Researcher: The target is N-acetylglutamate synthase from Robiginitomaculaceae, possibly just one domain of it. The site is a face of beta strands with neighboring loops and a helix near the C-terminus.

Target sequence: MKLSLDNRVFIPVENSDNGVVSSKTRFHFWQQGIVFYADYFGGDVREGHIIGQFNDNGHGEMLYHCLTTDRDLKAGKATAKFSENQDGRLVMDLDWQWISGDESQGVSRYEEITDQELMKCPVP

Starting minibinder: QSPELTRIKRIVARQGERRADRRIEEGADPEEVERIVREMAERIDRAESAEEVYALRVEMRRRLQ

The two are predicted to dock like this:
Amino acid sequence: MKLSLDNRVFIPVENSDNGVVSSKTRFHFWQQGIVFYADYFGGDVREGHIIGQFNDNGHGEMLYHCLTTDRDLKAGKATAKFSENQDGRLVMDLDWQWISGDESQGVSRYEEITDQELMKCPVP
Amino acid sequence: QSPELTRIKRIVARQGERRADRRIEEGADPEEVERIVREMAERIDRAESAEEVYALRVEMRRRLQ
């Protein structure tokens, strides 16, 4: 497999104003075959989960849901494109749409963080 | 303990269990792998900070290599 999300942690670095994630949100991914998963929390997200899969062109598609700190339930879908920055870290670009609420759309960009960075800033 | 620390402990413990399952599938000794996972899970449970749990994550990955 060319790309693996297993045990990688991402943080959002760019997002649309209508999203609920912030630089405090941590995304902990794991993967089994072409199916990937994440747990995310921090910022306005009290608890969130992702299930997704890679397609043949190496893009991802996913469903996500979360409980916000304001006790709202939200769900959405996204497609993901992956790239690598000059430091060798994964970059994930999402094109997402809420399935719940106003069904608005947005874009966001996530960058992988290292174990050392995670240990130095462990609590979102 | 804070909800955040509880969540981090859960995530890291599950990472260890998944890695252990993969090692057993690859032919590692189930008893040795299970012993490591149990020991690491106990240390994770006793951890008092997220920094400590993430350091245990690194050690667990090394031991289950």
């Amino acid at each position: 497999m060319k790309l693996s999300l297993d045990n990688r942690v991402f943080i959002p670095v760019e997002n649309s104003d209508n999203g609920v994630v912030s630089s405090k949100t941590r995304f902990h991914f794991w993967q089994q075959g072409i199916v990937f998963y994440a747990d995310y929390f921090g910022g306005d997200v009290r608890e969130g989960h992702i299930i997704g899969q890679f397609n043949d062109n190496g893009h991802g598609e996913m469903l996500y849901h979360c409980l916000t700190t304001d006790r709202d339930l939200k769900a959405g879908k996204a497609t993901a494109k992956f790239s690598e920055n000059q430091d060798g870290r994964l970059v994930m670009d999402l094109d997402w749409q809420w399935i719940s609420g106003d069904e608005s759309q947005g874009v966001s960009r996530y960058e992988e963080i290292t174990d050392q960075e995670l240990m130095k800033c462990p609590v979102p | 303990q804070s909800p955040e620390l509880t969540r981090i402990k859960r995530i890291v413990a599950r990472q260890g269990e998944r890695r252990a399952d993969r090692r057993i599938e690859e032919g590692a000794d189930p008893e040795e792998v299970e012993r490591i996972v149990r020991e690491m899970a106990e240390r994770i449970d006793r951890a008092e900070s997220a920094e400590e749990v993430y350091a245990l994550r690194v050690e667990m990955r090394r031991r289950l290599q």

How does it sit?

Modeller: All structures and effects on binding here are computed, not measured. The binder's helix 1 lies across the strands, while helix 3 reaches the target's C-terminal region. The starting design is our initial reference, and every change is to the binder.

Researcher: What about Arg22→Lys in helix 1? The arginine forms a salt bridge with target Asp6.

Modeller: Predicted binding is essentially unchanged, so the reference stays. Lysine makes the same bridge, suggesting either positive side chain serves.

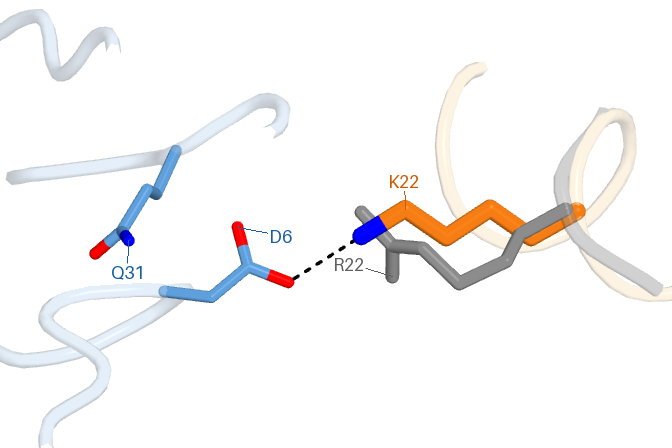
Arg22→Lys beside target Asp6 and Gln31, with the old side chain gray, the new one orange and target residues blue. The close-ups each come from a single predicted structure, whose polar contacts are dashed; the text goes by what most predictions agree on, which may be fewer bonds.

Researcher: And Arg7→Glu/Tyr54→Phe? Arg7, in helix 1, packs against target Phe41 and hydrogen-bonds to Arg46's backbone. Tyr54, in helix 3, hydrogen-bonds to target His28 and nestles against it, Leu118, Met119 and Pro122.

Modeller: The calculation strongly disfavors this variant and cannot place it reliably. Glutamate might be repelled by target Glu47, and phenylalanine lacks the hydrogen-bonding hydroxyl, but either could be responsible.

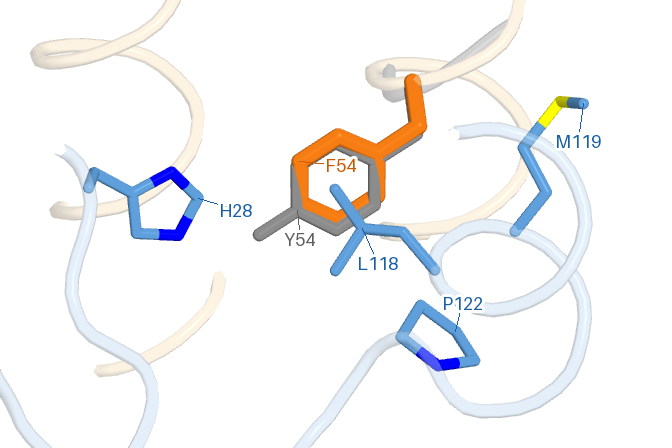
Tyr54→Phe laid onto the reference pose, with target His28, Leu118, Met119 and Pro122.

Researcher: Arg22→Val/Tyr54→Ile alters the Asp6 bridge partner and that same tyrosine. What happens?

Modeller: It is predicted to bind more weakly. Val22 has no stable partner, and Ile54 keeps target Leu118 and Met119 but loses His28 and Pro122. Both side chains are probably too short for their predecessors' roles.

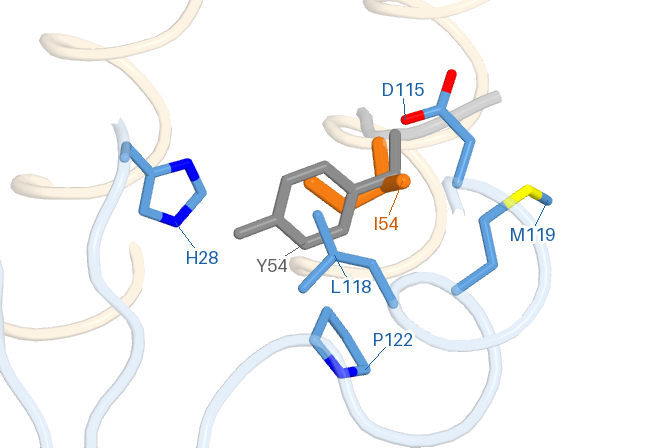
Tyr54→Ile with target His28, Asp115, Leu118, Met119 and Pro122.

Researcher: What of Arg7→Gln/Arg14→Lys? Arg7 touches target Phe41 and Arg46, while Arg14, further along helix 1, bridges to Asp39.

Modeller: The pair is predicted to boost binding and becomes the reference. Both residues keep those contacts, while binder Arg10 gains a bridge to Asp39 and binder Arg61 settles against target Asn7. Removing positive charge near Arg46 may help, though neither change is isolated.

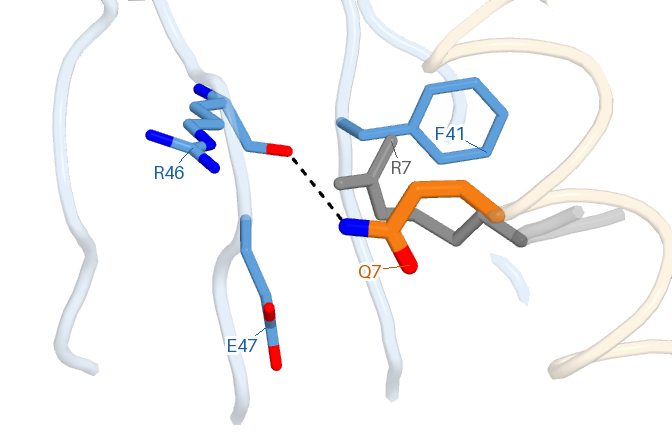
Arg7→Gln with target Phe41, Arg46 and Glu47.

Researcher: Gln15 in helix 1 only grazes target Asn7, His28 and Phe29. How does Gln15→His fare?

Modeller: The calculation favors it, and it is carried forward. Histidine packs against target His28 and Trp30 and hydrogen-bonds to Asp39, although binder Gln7 loses its bond to Arg46. A polar ring seems to suit this spot, where aromatic and acidic residues meet.

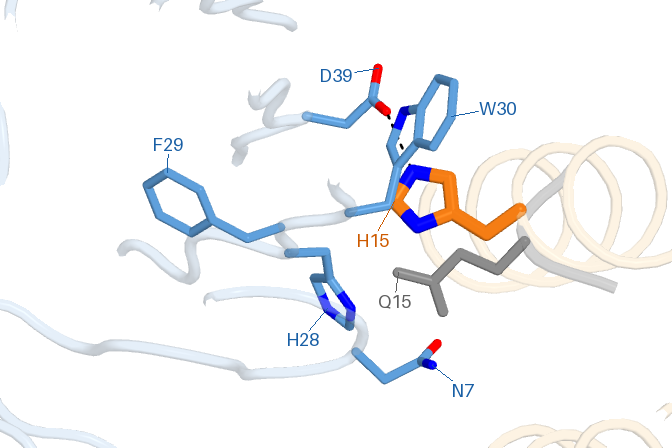
Gln15→His with target Asn7, His28, Phe29, Trp30 and Asp39.

Researcher: And Arg61→Phe in helix 3? The arginine rests on target Asn7 and bridges to Asp115.

Modeller: The calculation shows no real preference, and Arg61 stays. Phenylalanine keeps the Asn7 contact without the bridge, which may be dispensable because binder Arg57 also pairs with Asp115.

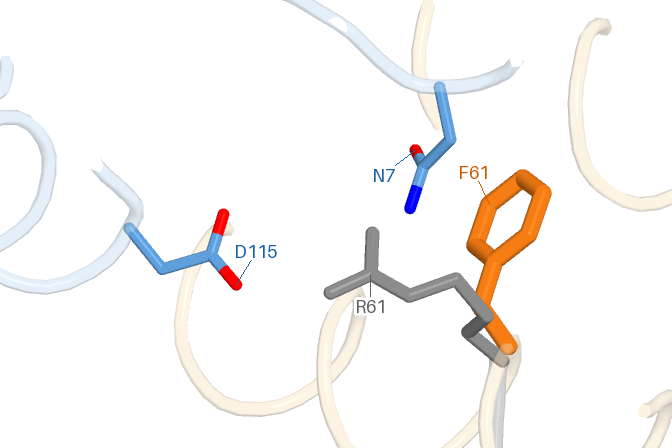
Arg61→Phe with target Asn7 and Asp115.

Researcher: Consider Arg19→Thr/Glu51→Gln. Arg19, in helix 1, bridges to target Asp6, and Glu51, in helix 3, leans on Met119.

Modeller: Predicted binding holds level, so neither is kept. Thr19 trades the bridge for a hydrogen bond to target Trp30, and Gln51 adds contact with Pro122. Gains and losses may cancel.

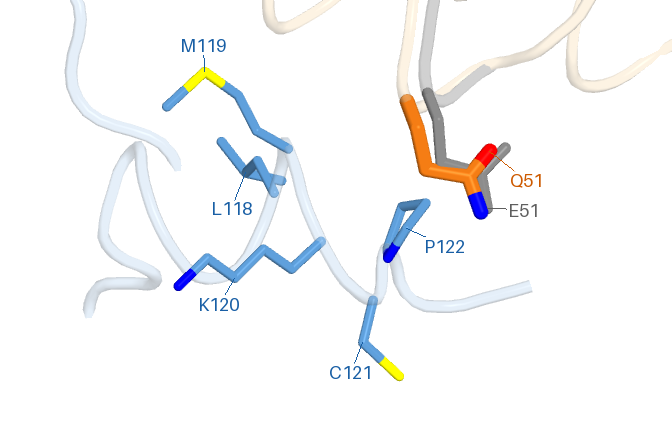
Glu51→Gln with target Leu118, Met119, Lys120, Cys121 and Pro122.

Researcher: Arg18 in helix 1 lies against target Trp30. What does Arg18→Leu do?

Modeller: It makes little predicted difference, and the reference stands. Leucine also covers Trp30, while binder Arg19 loses its Asp6 bridge. Position 18 apparently needs no charge.

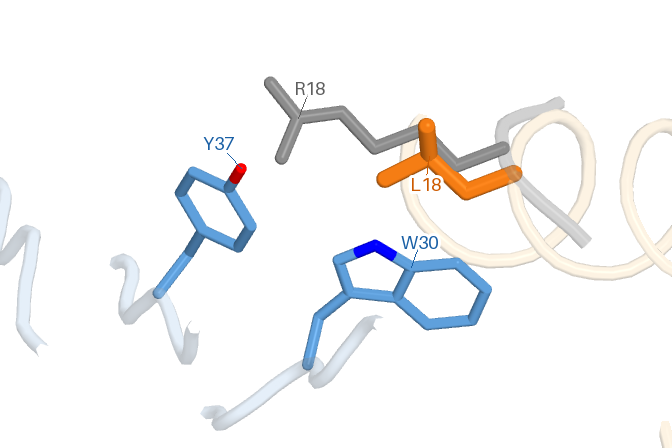
Arg18→Leu with target Trp30 and Tyr37.

Researcher: And Gln7→Ser, where glutamine packs against target Phe41?

Modeller: It is neither favored nor disfavored, so glutamine remains. Serine still touches Phe41, suggesting a small polar residue suffices. Binder Tyr54 loses its hydrogen bond to target His28 at no evident cost.

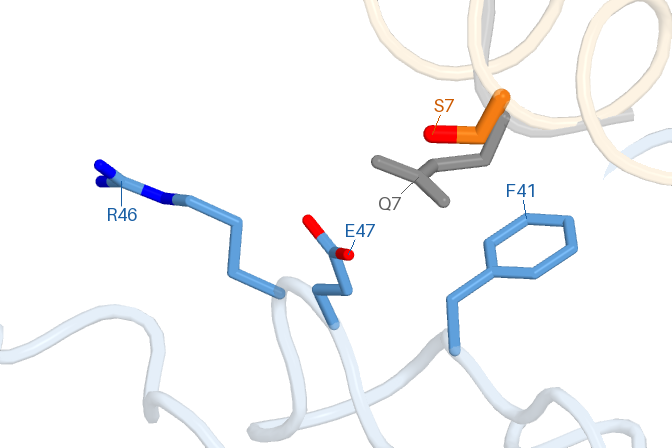
Gln7→Ser with target Phe41, Arg46 and Glu47.

Researcher: Ile11 in helix 1 sits among target His28, Asp39 and Phe41. How about Ile11→Phe?

Modeller: That is predicted to diminish binding sharply. Phenylalanine touches the same residues, but binder Arg10 and His15 lose their bonds to Asp39, and Tyr54 no longer packs against His28. The larger ring probably crowds its neighbors out of position.

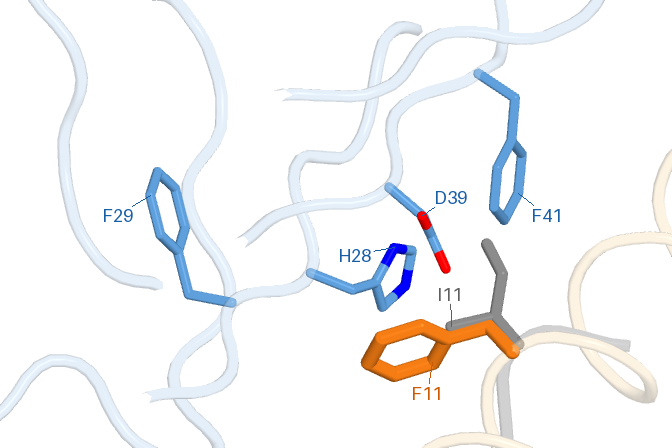
Ile11→Phe with target His28, Phe29, Asp39 and Phe41.

Researcher: What about Arg18→Trp/Arg19→Thr, replacing the arginines that contact target Trp30 and Asp6, respectively?

Modeller: This variant is predicted to bind more tightly and becomes the reference. Trp18 spans target Trp30 and Tyr37, Thr19 hydrogen-bonds to Trp30, and binder Arg22 now packs against Trp30 and Gln32. The broad indole plausibly suits this aromatic patch. Thr19 brought no gain alongside Gln51, which hints at tryptophan without isolating it.

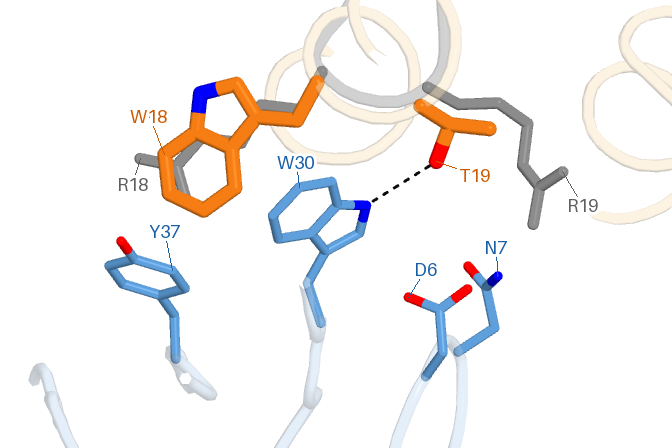
Arg18→Trp/Arg19→Thr with target Asp6, Asn7, Trp30 and Tyr37.

Researcher: And Glu4→Leu/Arg61→Glu? Glu4, early in helix 1, touches target Phe41 and Val123, while Arg61 contacts Asn7 and Asp115.

Modeller: The pair is heavily disfavored by the calculation, with no dependable placement. Since neutral phenylalanine was tolerated at 61, repulsion between Glu61 and Asp115 is a likelier cause than the missing bridge. Leu4 could also contribute.

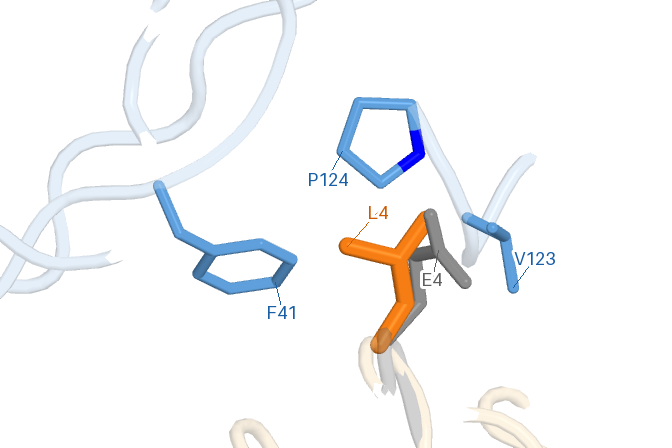
Glu4→Leu laid onto the reference pose, with target Phe41, Val123 and Pro124.

Researcher: Take Gln7→Arg/Trp18→Ile. Gln7 now packs against target Phe41 and Glu47, hydrogen-bonding to the latter, and Trp18 covers Trp30 and Tyr37.

Modeller: Much weaker binding is predicted. Binder Arg7 bonds to target Arg46's backbone but brings like charges together, and Ile18 cannot reach Tyr37. The binder also loses Thr19's hydrogen bond and Arg10's bridge to Asp39. Repulsion and reduced aromatic cover may both matter.

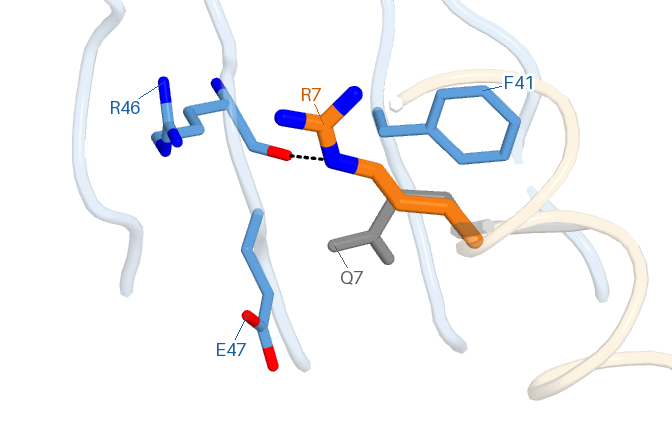
Gln7→Arg with target Phe41, Arg46 and Glu47.

Researcher: How does Gln7→Phe/Glu25→Lys compare? Gln7 has those Phe41 and Glu47 contacts, and Glu25, late in helix 1, just brushes target Gln32.

Modeller: The calculation disfavors it. Phe7 keeps the packing but cannot hydrogen-bond to Glu47, and Lys25 finds no lasting partner. The binder's Arg10 loses Asp39 and its Tyr54 loses the bond to His28, so the ring may disturb the fit, though lysine's share is unknown.

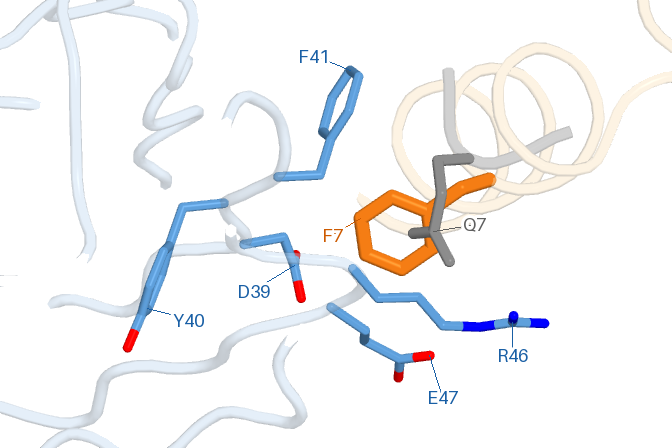
Gln7→Phe with target Asp39, Tyr40, Phe41, Arg46 and Glu47.

Researcher: And Arg10→Asn/Val58→Tyr? Arg10, in helix 1, bridges target Asp39 and Glu47, while Val58, in helix 3, rests against Asp115.

Modeller: These changes are predicted to diminish binding. Asn10 holds no consistent contact, and Tyr58 simply keeps valine's partner. Losing a long, positive side chain between the acids is the likelier cause.

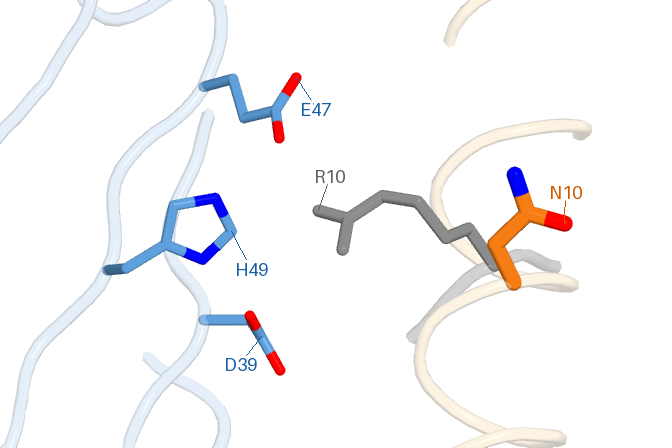
Arg10→Asn with target Asp39, Glu47 and His49.

Researcher: What about Arg10→His/Tyr54→Arg? That alters the same bridging arginine and the tyrosine against target His28, Leu118 and Pro122.

Modeller: It is strongly disfavored, and the modelled arrangement is uncertain. Histidine is shorter and mostly uncharged, while arginine would bring charge into a largely nonpolar pocket. Either could explain the result.

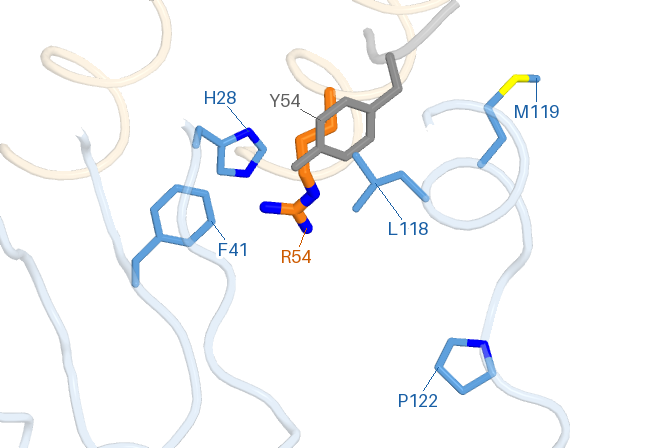
Tyr54→Arg laid onto the reference pose, with target His28, Phe41, Leu118, Met119 and Pro122.

Researcher: And Tyr54→Phe/Ala55→Met? Beside that pocket tyrosine, Ala55 makes only glancing contact with target Met119.

Modeller: The variant is predicted to bind far more weakly. Phe54 retains the packing without the His28 hydrogen bond, and Met55 presses against Met119. That bond also vanished harmlessly in the Ser7 variant, so the missing hydroxyl may not be the whole story. Methionine's bulk could contribute.

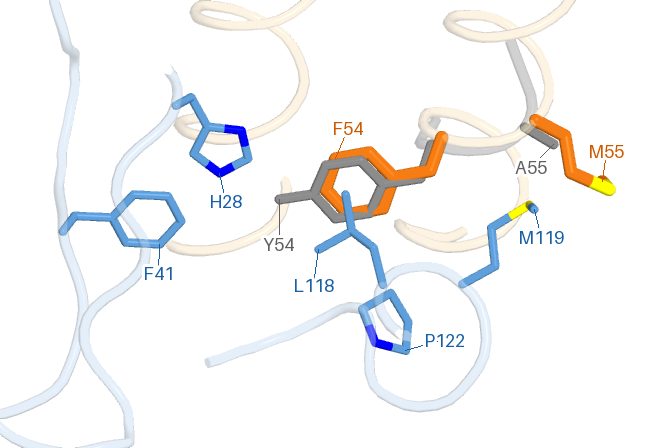
Tyr54→Phe/Ala55→Met with target His28, Phe41, Leu118, Met119 and Pro122.

Researcher: Which design comes out best overall?

Modeller: The one carrying Arg7→Gln/Arg14→Lys/Gln15→His/Arg18→Trp/Arg19→Thr. It has a confidently modelled interface and is predicted to bind far more tightly than the start.

Final sequence: QSPELTQIKRIVAKHGEWTADRRIEEGADPEEVERIVREMAERIDRAESAEEVYALRVEMRRRLQ

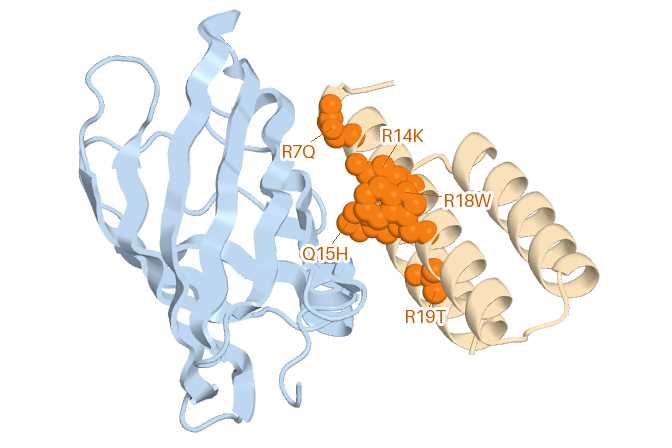
The final complex, with the target pale blue, the binder pale orange and side chains differing from the start as orange spheres.

Researcher: So what does this target want from a binder?

Modeller: Along helix 1, the predictions favor Arg10 and Lys14 facing the acidic patch of target Asp39 and Glu47, a compact Ile11, and His15 linking target His28, Trp30 and Asp39. They favor a neutral polar residue at 7, and Trp18 with Thr19 around target Trp30. Either arginine or lysine at 22 can pair with target Asp6. On helix 3, they favor Tyr54 against target His28, Leu118 and Pro122, with Arg57 beside Asp115.

They argue against a bulky ring at 11, charged or aromatic residues at 7, an acid at 61, and replacing Arg10 or Tyr54. Only the warning at 11 comes from a lone change, so the others are less certain.